Biochemist: A lone tryptophan sits in the binding site of this target, a cupin domain-containing protein from Actinomycetes.

The target sequence is: MSNGYSIPVVRLHADDEGESHFDDERFSFAMAEFAPPAPAILVSPAAAATRSLFLALPDGWSGPAHPAPTRQLMVLMSGAIEVTASDGECRRFAAGDVLLVEDTTGKGHTTRSVAPDSVAVVVQA

The starting minibinder, 91 residues long, is: GLREQIRVTFGQMDETYAKHMGAIDEAAVYRKAARETGSEELRAEYLARAEELKAERDAYARLYSAQFNRLMDLNDQLFAEDGTLMVPNFF

This is the structural model for those sequences.
């Protein structure tokens, strides 16, 4: 049943041959008693994390191809980036967009900033 | 010192990535050979070798991740010492 609350997530992953691809997924939410006696709220499944950081990419910044060194959840706060998978597909992410970086093996991807003040939070598994 | 250990770790990560790509490339050779052979026995052998190389690829990916975690731990220490960071681009 898919009539609950969810948000769109773009997933970047590697196939068995090491090529990276984008998939369009969603994080689904469920009602949880998160802070009794407060009313229940909608919560996504929790994921383990080790480190979080904010990054700010100058306009035109770009880096070489690389796989993710660990699973990373990236949420754009402002600006815009383009991420290019090794299969050649390029996706643009702007404020509010969620990218799940799971190409922890393979040819990896490239990233470039296409706005003056591209800021994101990154949560590493 | 910390900066030298960080530079050494960068070098180790570069080497690990190269080996990781080498395994990917070699597996591709075996997958191509499997597609081209008319022998069912050779096809099975080539695919098995490709699968072994995929496992090697995955092992290098785990090593890369461990080296990354060491790099981040060293950077935490460097930041505590003098407020600077030597973090490579992984985004």
């Amino acid at each position: 049943m898919s009539n609950g609350y969810s948000i769109p997530v773009v997933r970047l992953h590697a196939d068995d041959e090491g090529e990276s691809h984008f998939d369009d997924e969603r994080f689904s939410f469920a009602m949880a008693e998160f802070a009794p006696p407060a009313p229940a709220i909608l919560v996504s499944p929790a994921a383990a994390a080790t480190r979080s950081l904010f990054l700010a990419l100058p306009d035109g910044w770009s880096g070489p191809a690389h796989p993710a060194p660990t699973r990373q959840l990236m949420v754009l706060m402002s600006g815009a980036i383009e991420v290019t998978a090794s299969d050649g597909e390029c996706r643009r992410f702007a404020a509010g967009d969620v990218l799940l970086v799971e190409d922890t093996t393979g040819k990896g991807h490239t990233t470039r900033s296409v706005a003056p003040d591209s800021v994101a939070v990154v949560v590493q598994a | 010192g910390l900066r030298e250990q960080i530079r050494v770790t960068f070098g180790q990560m570069d080497e690990t990535y190269a080996k990781h790509m080498g395994a990917i490339d070699e597996a591709a050779v075996y997958r191509k050979a499997a597609r081209e052979t008319g022998s069912e026995e050779l096809r099975a052998e080539y695919l098995a070798r490709a699968e072994e190389l995929k496992a090697e690829r995955d092992a290098y990916a785990r090593l890369y991740s461990a080296q990354f975690n060491r790099l981040m731990d060293l950077n935490d220490q460097l930041f505590a010492e003098d407020g600077t960071l030597m973090v490579p681009n992984f985004f």

How do they meet?

Structural biologist: Two binder helices lie against the target's loops, and the binder's tail reaches its strands. Every structure and every verdict on binding here comes from prediction, not measurement.

Biochemist: The first round is D73N. The binder's Asp73 forms a salt bridge with target Arg51. What happens without the charge?

Structural biologist: Predicted binding is about the same, so the starting design remains the current lead. Asn73 hydrogen-bonds to that arginine, which suggests the charge is dispensable.

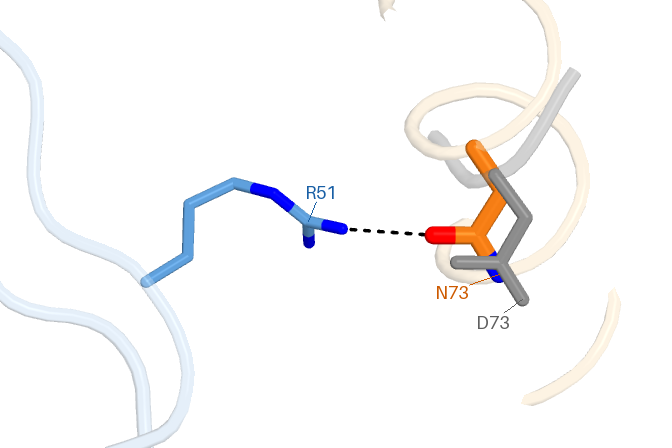
D73N beside target Arg51, with the old side chain gray, the new one orange and the target's residues blue. Each close-up shows one of several predicted models, with close polar atoms joined by dashes; the discussion ignores those that don't recur across predictions.

Biochemist: What about Y17L? Tyr17, in the binder's first helix, rests against target Pro67.

Structural biologist: It is predicted to strengthen binding, and the variant becomes the current lead. Leu17 keeps the proline contact, and a compact aliphatic group may fit that ring better. Elsewhere, binder Ile24 gains contact with target Lys107 and binder Asp58 hydrogen-bonds to target Thr105, while binder His20 stops packing against target Gly106.

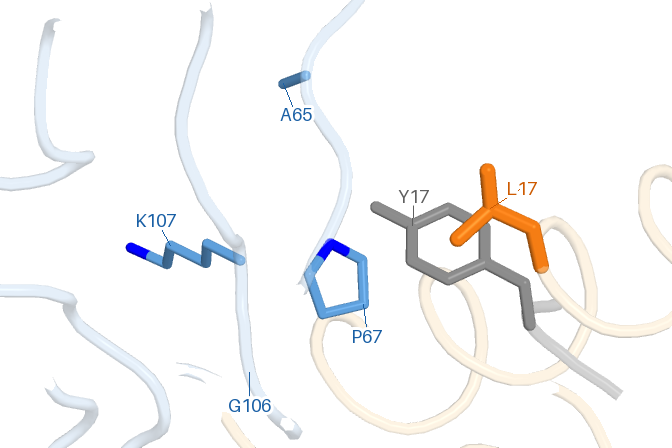
Y17L with target Ala65, Pro67, Gly106 and Lys107.

Biochemist: In the same helix, Ile24 lies against target Gly106 and Lys107. How does I24D fare?

Structural biologist: The variant is less likely to bind, by the model, so isoleucine stays. Asp24 does form a salt bridge with target Lys107, and other contacts appear elsewhere. Presumably these fail to repay the lost nonpolar packing and the cost of pulling water off a carboxylate.

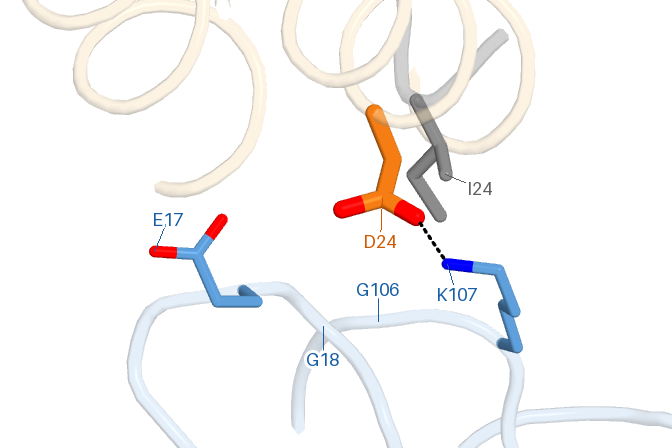
I24D with target Glu17, Gly18, Gly106 and Lys107.

Biochemist: Arg57, in the binder's second helix, hydrogen-bonds to target Thr105 and the backbone of target Asp16. What does R57G do?

Structural biologist: That mutation is predicted to weaken binding and is dropped. Gly57 makes no lasting contact with the target. Losing the hydrogen bonds is the likely cause, and glycine may also loosen the helix.

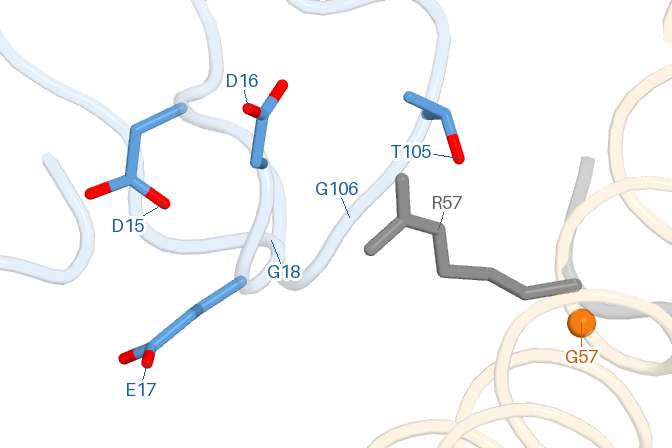
R57G with target Asp15 through Gly18, Thr105 and Gly106.

Biochemist: A turn further along, binder Ala61 sits against target Thr105. What comes of A61W?

Structural biologist: By the model, this design is far less likely to bind, and alanine is kept. The binder cannot be placed reliably, so there are no new contacts to describe. My inference is that the helix runs too close to the target loop to admit an indole ring.

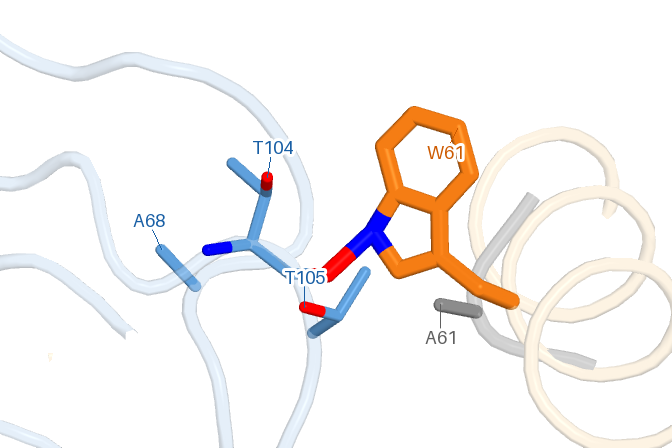
A61W with target Ala68, Thr104 and Thr105.

Biochemist: The binder ends in Phe91, which touches target Leu53, Leu55 and Val122, while its backbone hydrogen-bonds to target Thr111. And with F91I?

Structural biologist: Binding is predicted to strengthen, and the mutation joins Y17L in the current lead. Ile91 nestles among target Leu55, Leu57, Met74 and Trp61, that lone tryptophan, and its backbone bonds to target His109 as well as Thr111. Binder Phe90 now reaches target Leu53 and Leu55, and its backbone bonds to target Gln72. The smaller side chain seems to let the tail settle more snugly, outweighing the loss of a salt bridge between binder Asp76 and target Arg51.

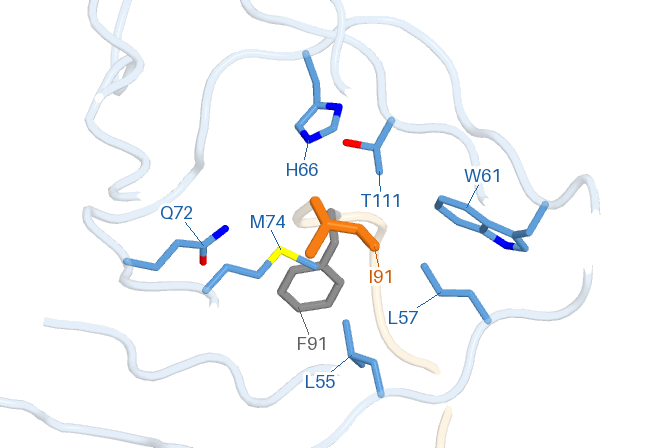
F91I with target Leu55, Leu57, Trp61, His66, Gln72, Met74 and Thr111.

Biochemist: Back to binder Asp73 and its salt bridge with target Arg51. What if D73E lengthens the side chain?

Structural biologist: The prediction hardly moves, and the current lead stands. Glu73 has no consistent partner on the target, again suggesting that this salt bridge contributes little.

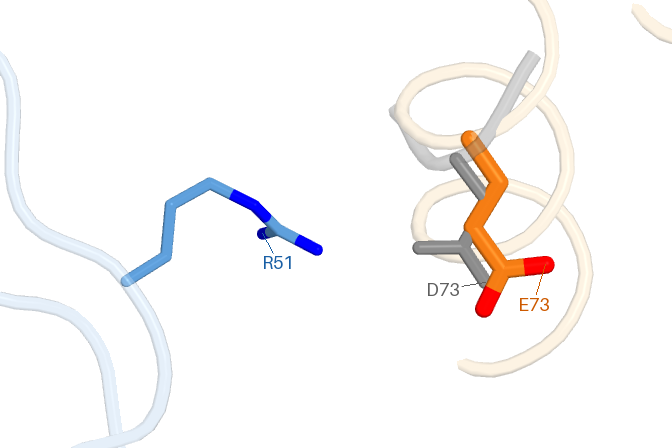
D73E beside target Arg51.

Biochemist: R57N puts an amide where the binder's arginine links the target's Asp16 backbone and Thr105. What is the result?

Structural biologist: Weaker binding is predicted, so it is set aside. Asn57 still hydrogen-bonds to target Thr105, and binder Tyr64 picks up target Pro67, but the backbone link is gone. Asparagine is probably too short to span both loops.

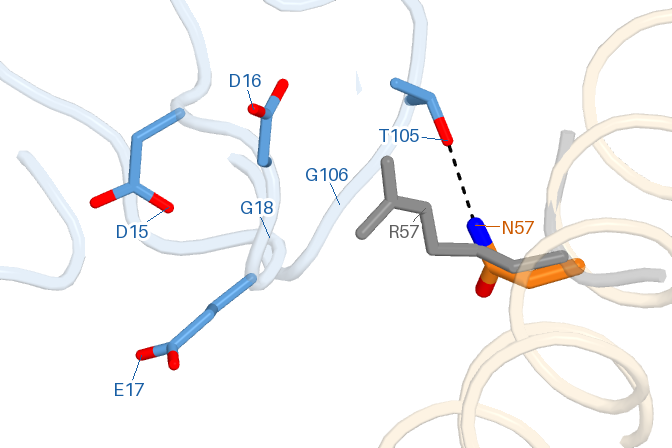
R57N with target Asp15 through Gly18, Thr105 and Gly106.

Biochemist: Val29, in the binder's first helix, has no regular contact with the target. How does V29E compare?

Structural biologist: It is about as likely to bind, by the model, and is not carried forward. Glu29 also stays clear of the target, as expected for a position outside the interface.

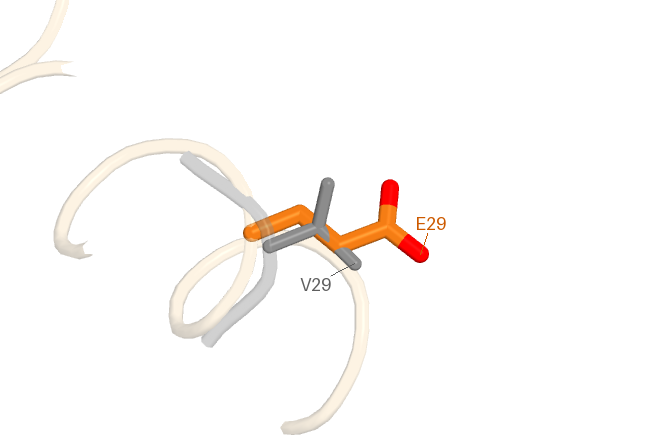
V29E, with no target residue near enough to draw.

Biochemist: This round is L17N, where the binder's leucine leans on target Pro67. What does the model say?

Structural biologist: It predicts weaker binding, and the current lead keeps leucine. Asn17 only grazes the proline. Hydrogen bonds appear from binder His20 to target Thr105 and from binder Arg57 to the target's Asp15 backbone, but they apparently cannot replace a nonpolar cover for that ring.

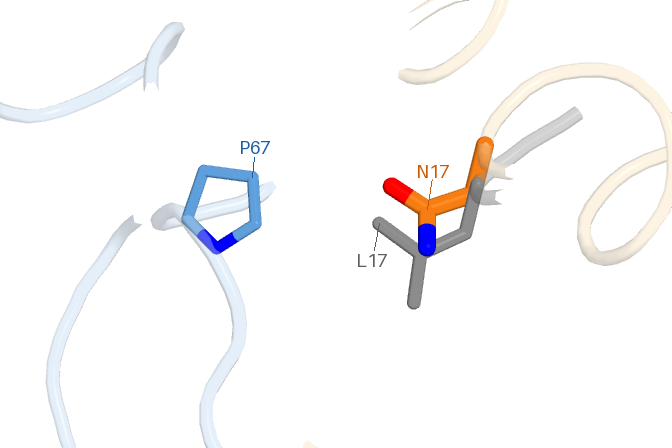
L17N beside target Pro67.

Biochemist: R57E reverses the charge of the binder residue that bonds to target Asp16 and Thr105. Where does that leave the design?

Structural biologist: Less likely to bind, by the model, so arginine remains. Glu57 scarcely reaches target Thr105, and binder Lys54 loses its packing against target Asp16, though binder Tyr64 gains target Pro67. Glutamate cannot donate a hydrogen bond to a backbone carbonyl, and the target's acidic Asp15, Asp16 and Glu17 may repel it.

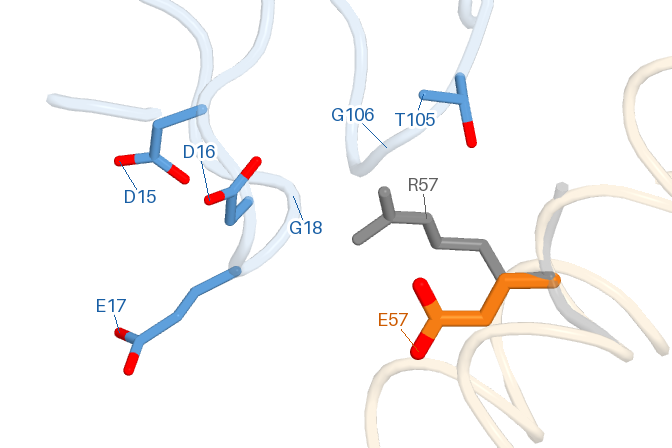
R57E with target Asp15 through Gly18, Thr105 and Gly106.

Biochemist: Next door, binder Asp58 hydrogen-bonds to target Thr105. What follows from D58I?

Structural biologist: No real change in binding is predicted, and aspartate is retained. Ile58 has no steady hold on the target, but binder His20 now hydrogen-bonds to that threonine, and binder Lys54 forms a salt bridge with target Asp16. Those may compensate, or the original bond may matter little.

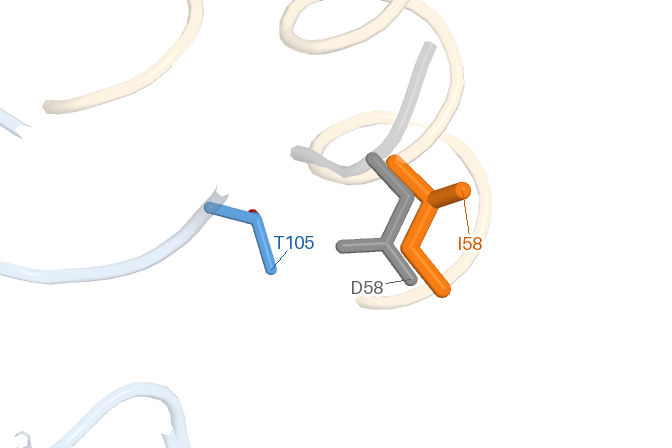
D58I beside target Thr105.

Biochemist: Binder Ile91 contacts target Leu55, Leu57, Trp61 and Met74, with backbone bonds to His109 and Thr111. What about its isomer, in I91L?

Structural biologist: The two are roughly level in the model, so the current lead is unchanged. Leu91 preserves those contacts and also packs against target Thr111, while binder Phe68 and Asn89 add contacts with target Thr70 and His66, respectively. The pocket appears to accept either branched aliphatic shape.

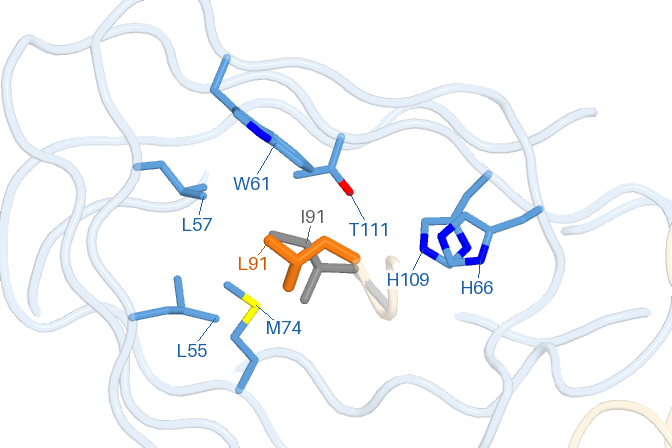
I91L with target Leu55, Leu57, Trp61, His66, Met74, His109 and Thr111.

Biochemist: R57M offers a long, uncharged side chain in place of the binder arginine that bridges target Asp16 and Thr105. How does it do?

Structural biologist: It is predicted to weaken binding and is not kept. Met57 merely brushes target Thr105 and Gly106. Length seems insufficient without hydrogen-bond donors at the tip.

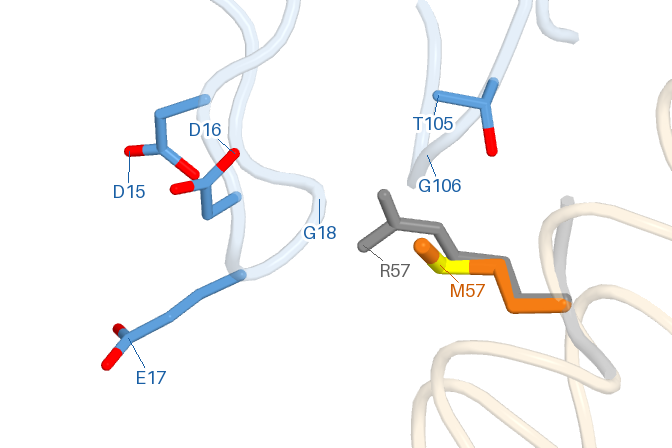
R57M with target Asp15 through Gly18, Thr105 and Gly106.

Biochemist: And R57L, replacing that same partner of target Asp16 and Thr105 with leucine?

Structural biologist: By the model, the variant is less likely to bind, and arginine stays. The binder's Leu57 makes only glancing contact with target Thr105. Since leucine suits helices, the missing hydrogen bonds are a likelier explanation than helix stability.

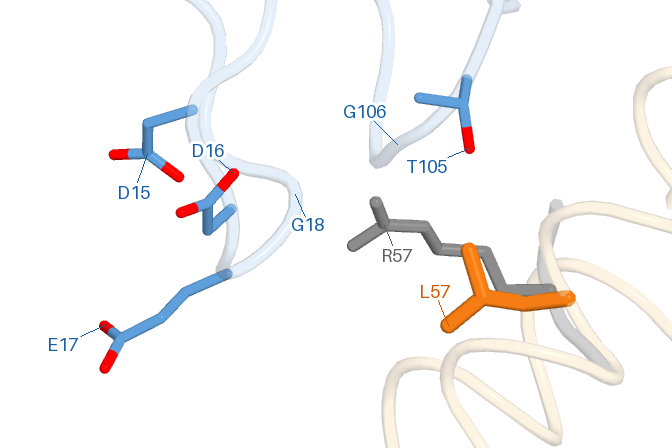
R57L with target Asp15 through Gly18, Thr105 and Gly106.

Biochemist: Arg31, in the binder's first helix, lies against target Glu17. What is the effect of R31W?

Structural biologist: Predicted binding is essentially unchanged, and the mutation is left out. Trp31 rests on the same glutamate, and binder Lys54 gains a salt bridge with target Asp16. This contact does not seem to depend on a positive charge.

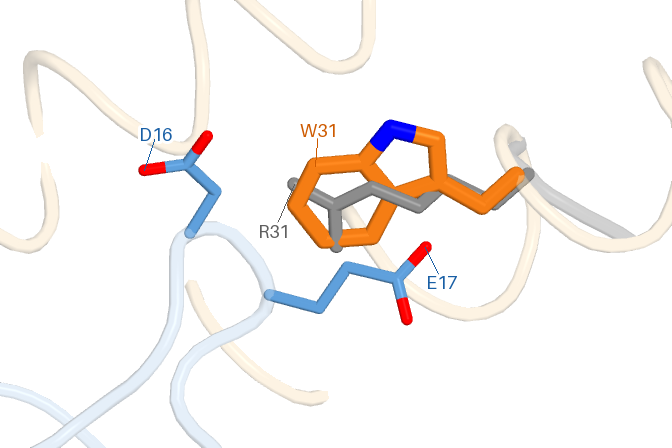
R31W with target Asp16 and Glu17.

Biochemist: Phe68, in the binder's second helix, touches target Pro69 and Gln124. What happens when F68Y adds a hydroxyl?

Structural biologist: Binding is predicted to weaken, so phenylalanine is retained. Tyr68 keeps both contacts and hydrogen-bonds to the glutamine, but binder Phe90 loses its packing against target Leu53, Leu55 and Val122. The hydroxyl may unsettle the tail, costing more than the new bond returns.

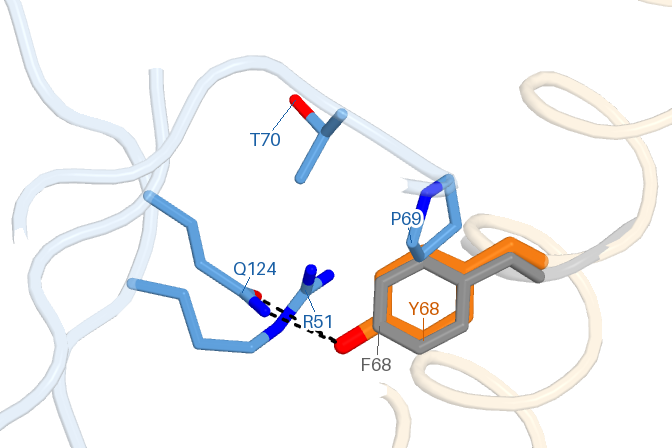
F68Y with target Arg51, Pro69, Thr70 and Gln124.

Biochemist: In the tail, binder Phe90 meets target Leu53, Leu55, Pro69 and Val122, and its backbone bonds to target Gln72. How does F90V turn out?

Structural biologist: It is about equally likely to bind, by the model, and the current lead holds. Val90 keeps target Leu53, Val122 and the backbone bond. New contacts may offset its smaller reach: binder Tyr64 with target Pro67, binder Asn69 with target Arg51, and binder Asn89 with target His66.

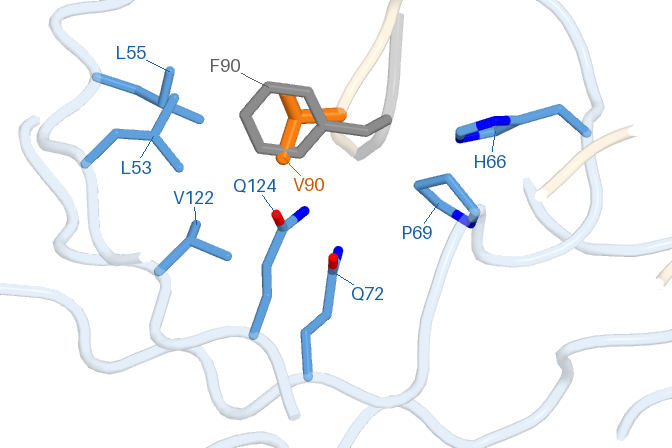
F90V with target Leu53, Leu55, His66, Pro69, Gln72, Val122 and Gln124.

Biochemist: Which design comes out best overall?

Structural biologist: Y17L/F91I, which is far more likely to bind than the start, by the model, and has a confidently predicted interface.

Its sequence is: GLREQIRVTFGQMDETLAKHMGAIDEAAVYRKAARETGSEELRAEYLARAEELKAERDAYARLYSAQFNRLMDLNDQLFAEDGTLMVPNFI

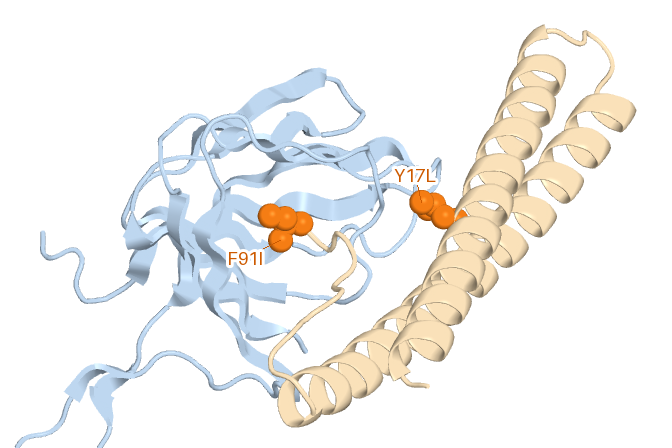
The whole final complex, with the target pale blue, the binder pale orange and the Y17L/F91I side chains as orange spheres.

Biochemist: So what does this target want from a binder?

Structural biologist: The predictions favor a nonpolar tail whose backbone hydrogen-bonds to target Gln72, His109 and Thr111. Isoleucine or leucine at binder position 91 suits the pocket by target Trp61, with phenylalanine or valine at 90. On the first helix, they favor leucine at 17 against target Pro67, and isoleucine at 24 against target Gly106 and Lys107. On the second, they favor arginine at 57 to link the target's Asp16 backbone and Thr105, a small alanine at 61, and phenylalanine at 68 against target Pro69. Binder positions 29, 31, 58 and 73 tolerate the mutations tried.

By the same predictions, the things to avoid in the binder are great bulk at 61 above all, then small polar residues at 17 or 24, replacements for Arg57, and a hydroxyl at 68. A new salt bridge or hydrogen bond looks like a poor trade when it costs nonpolar packing.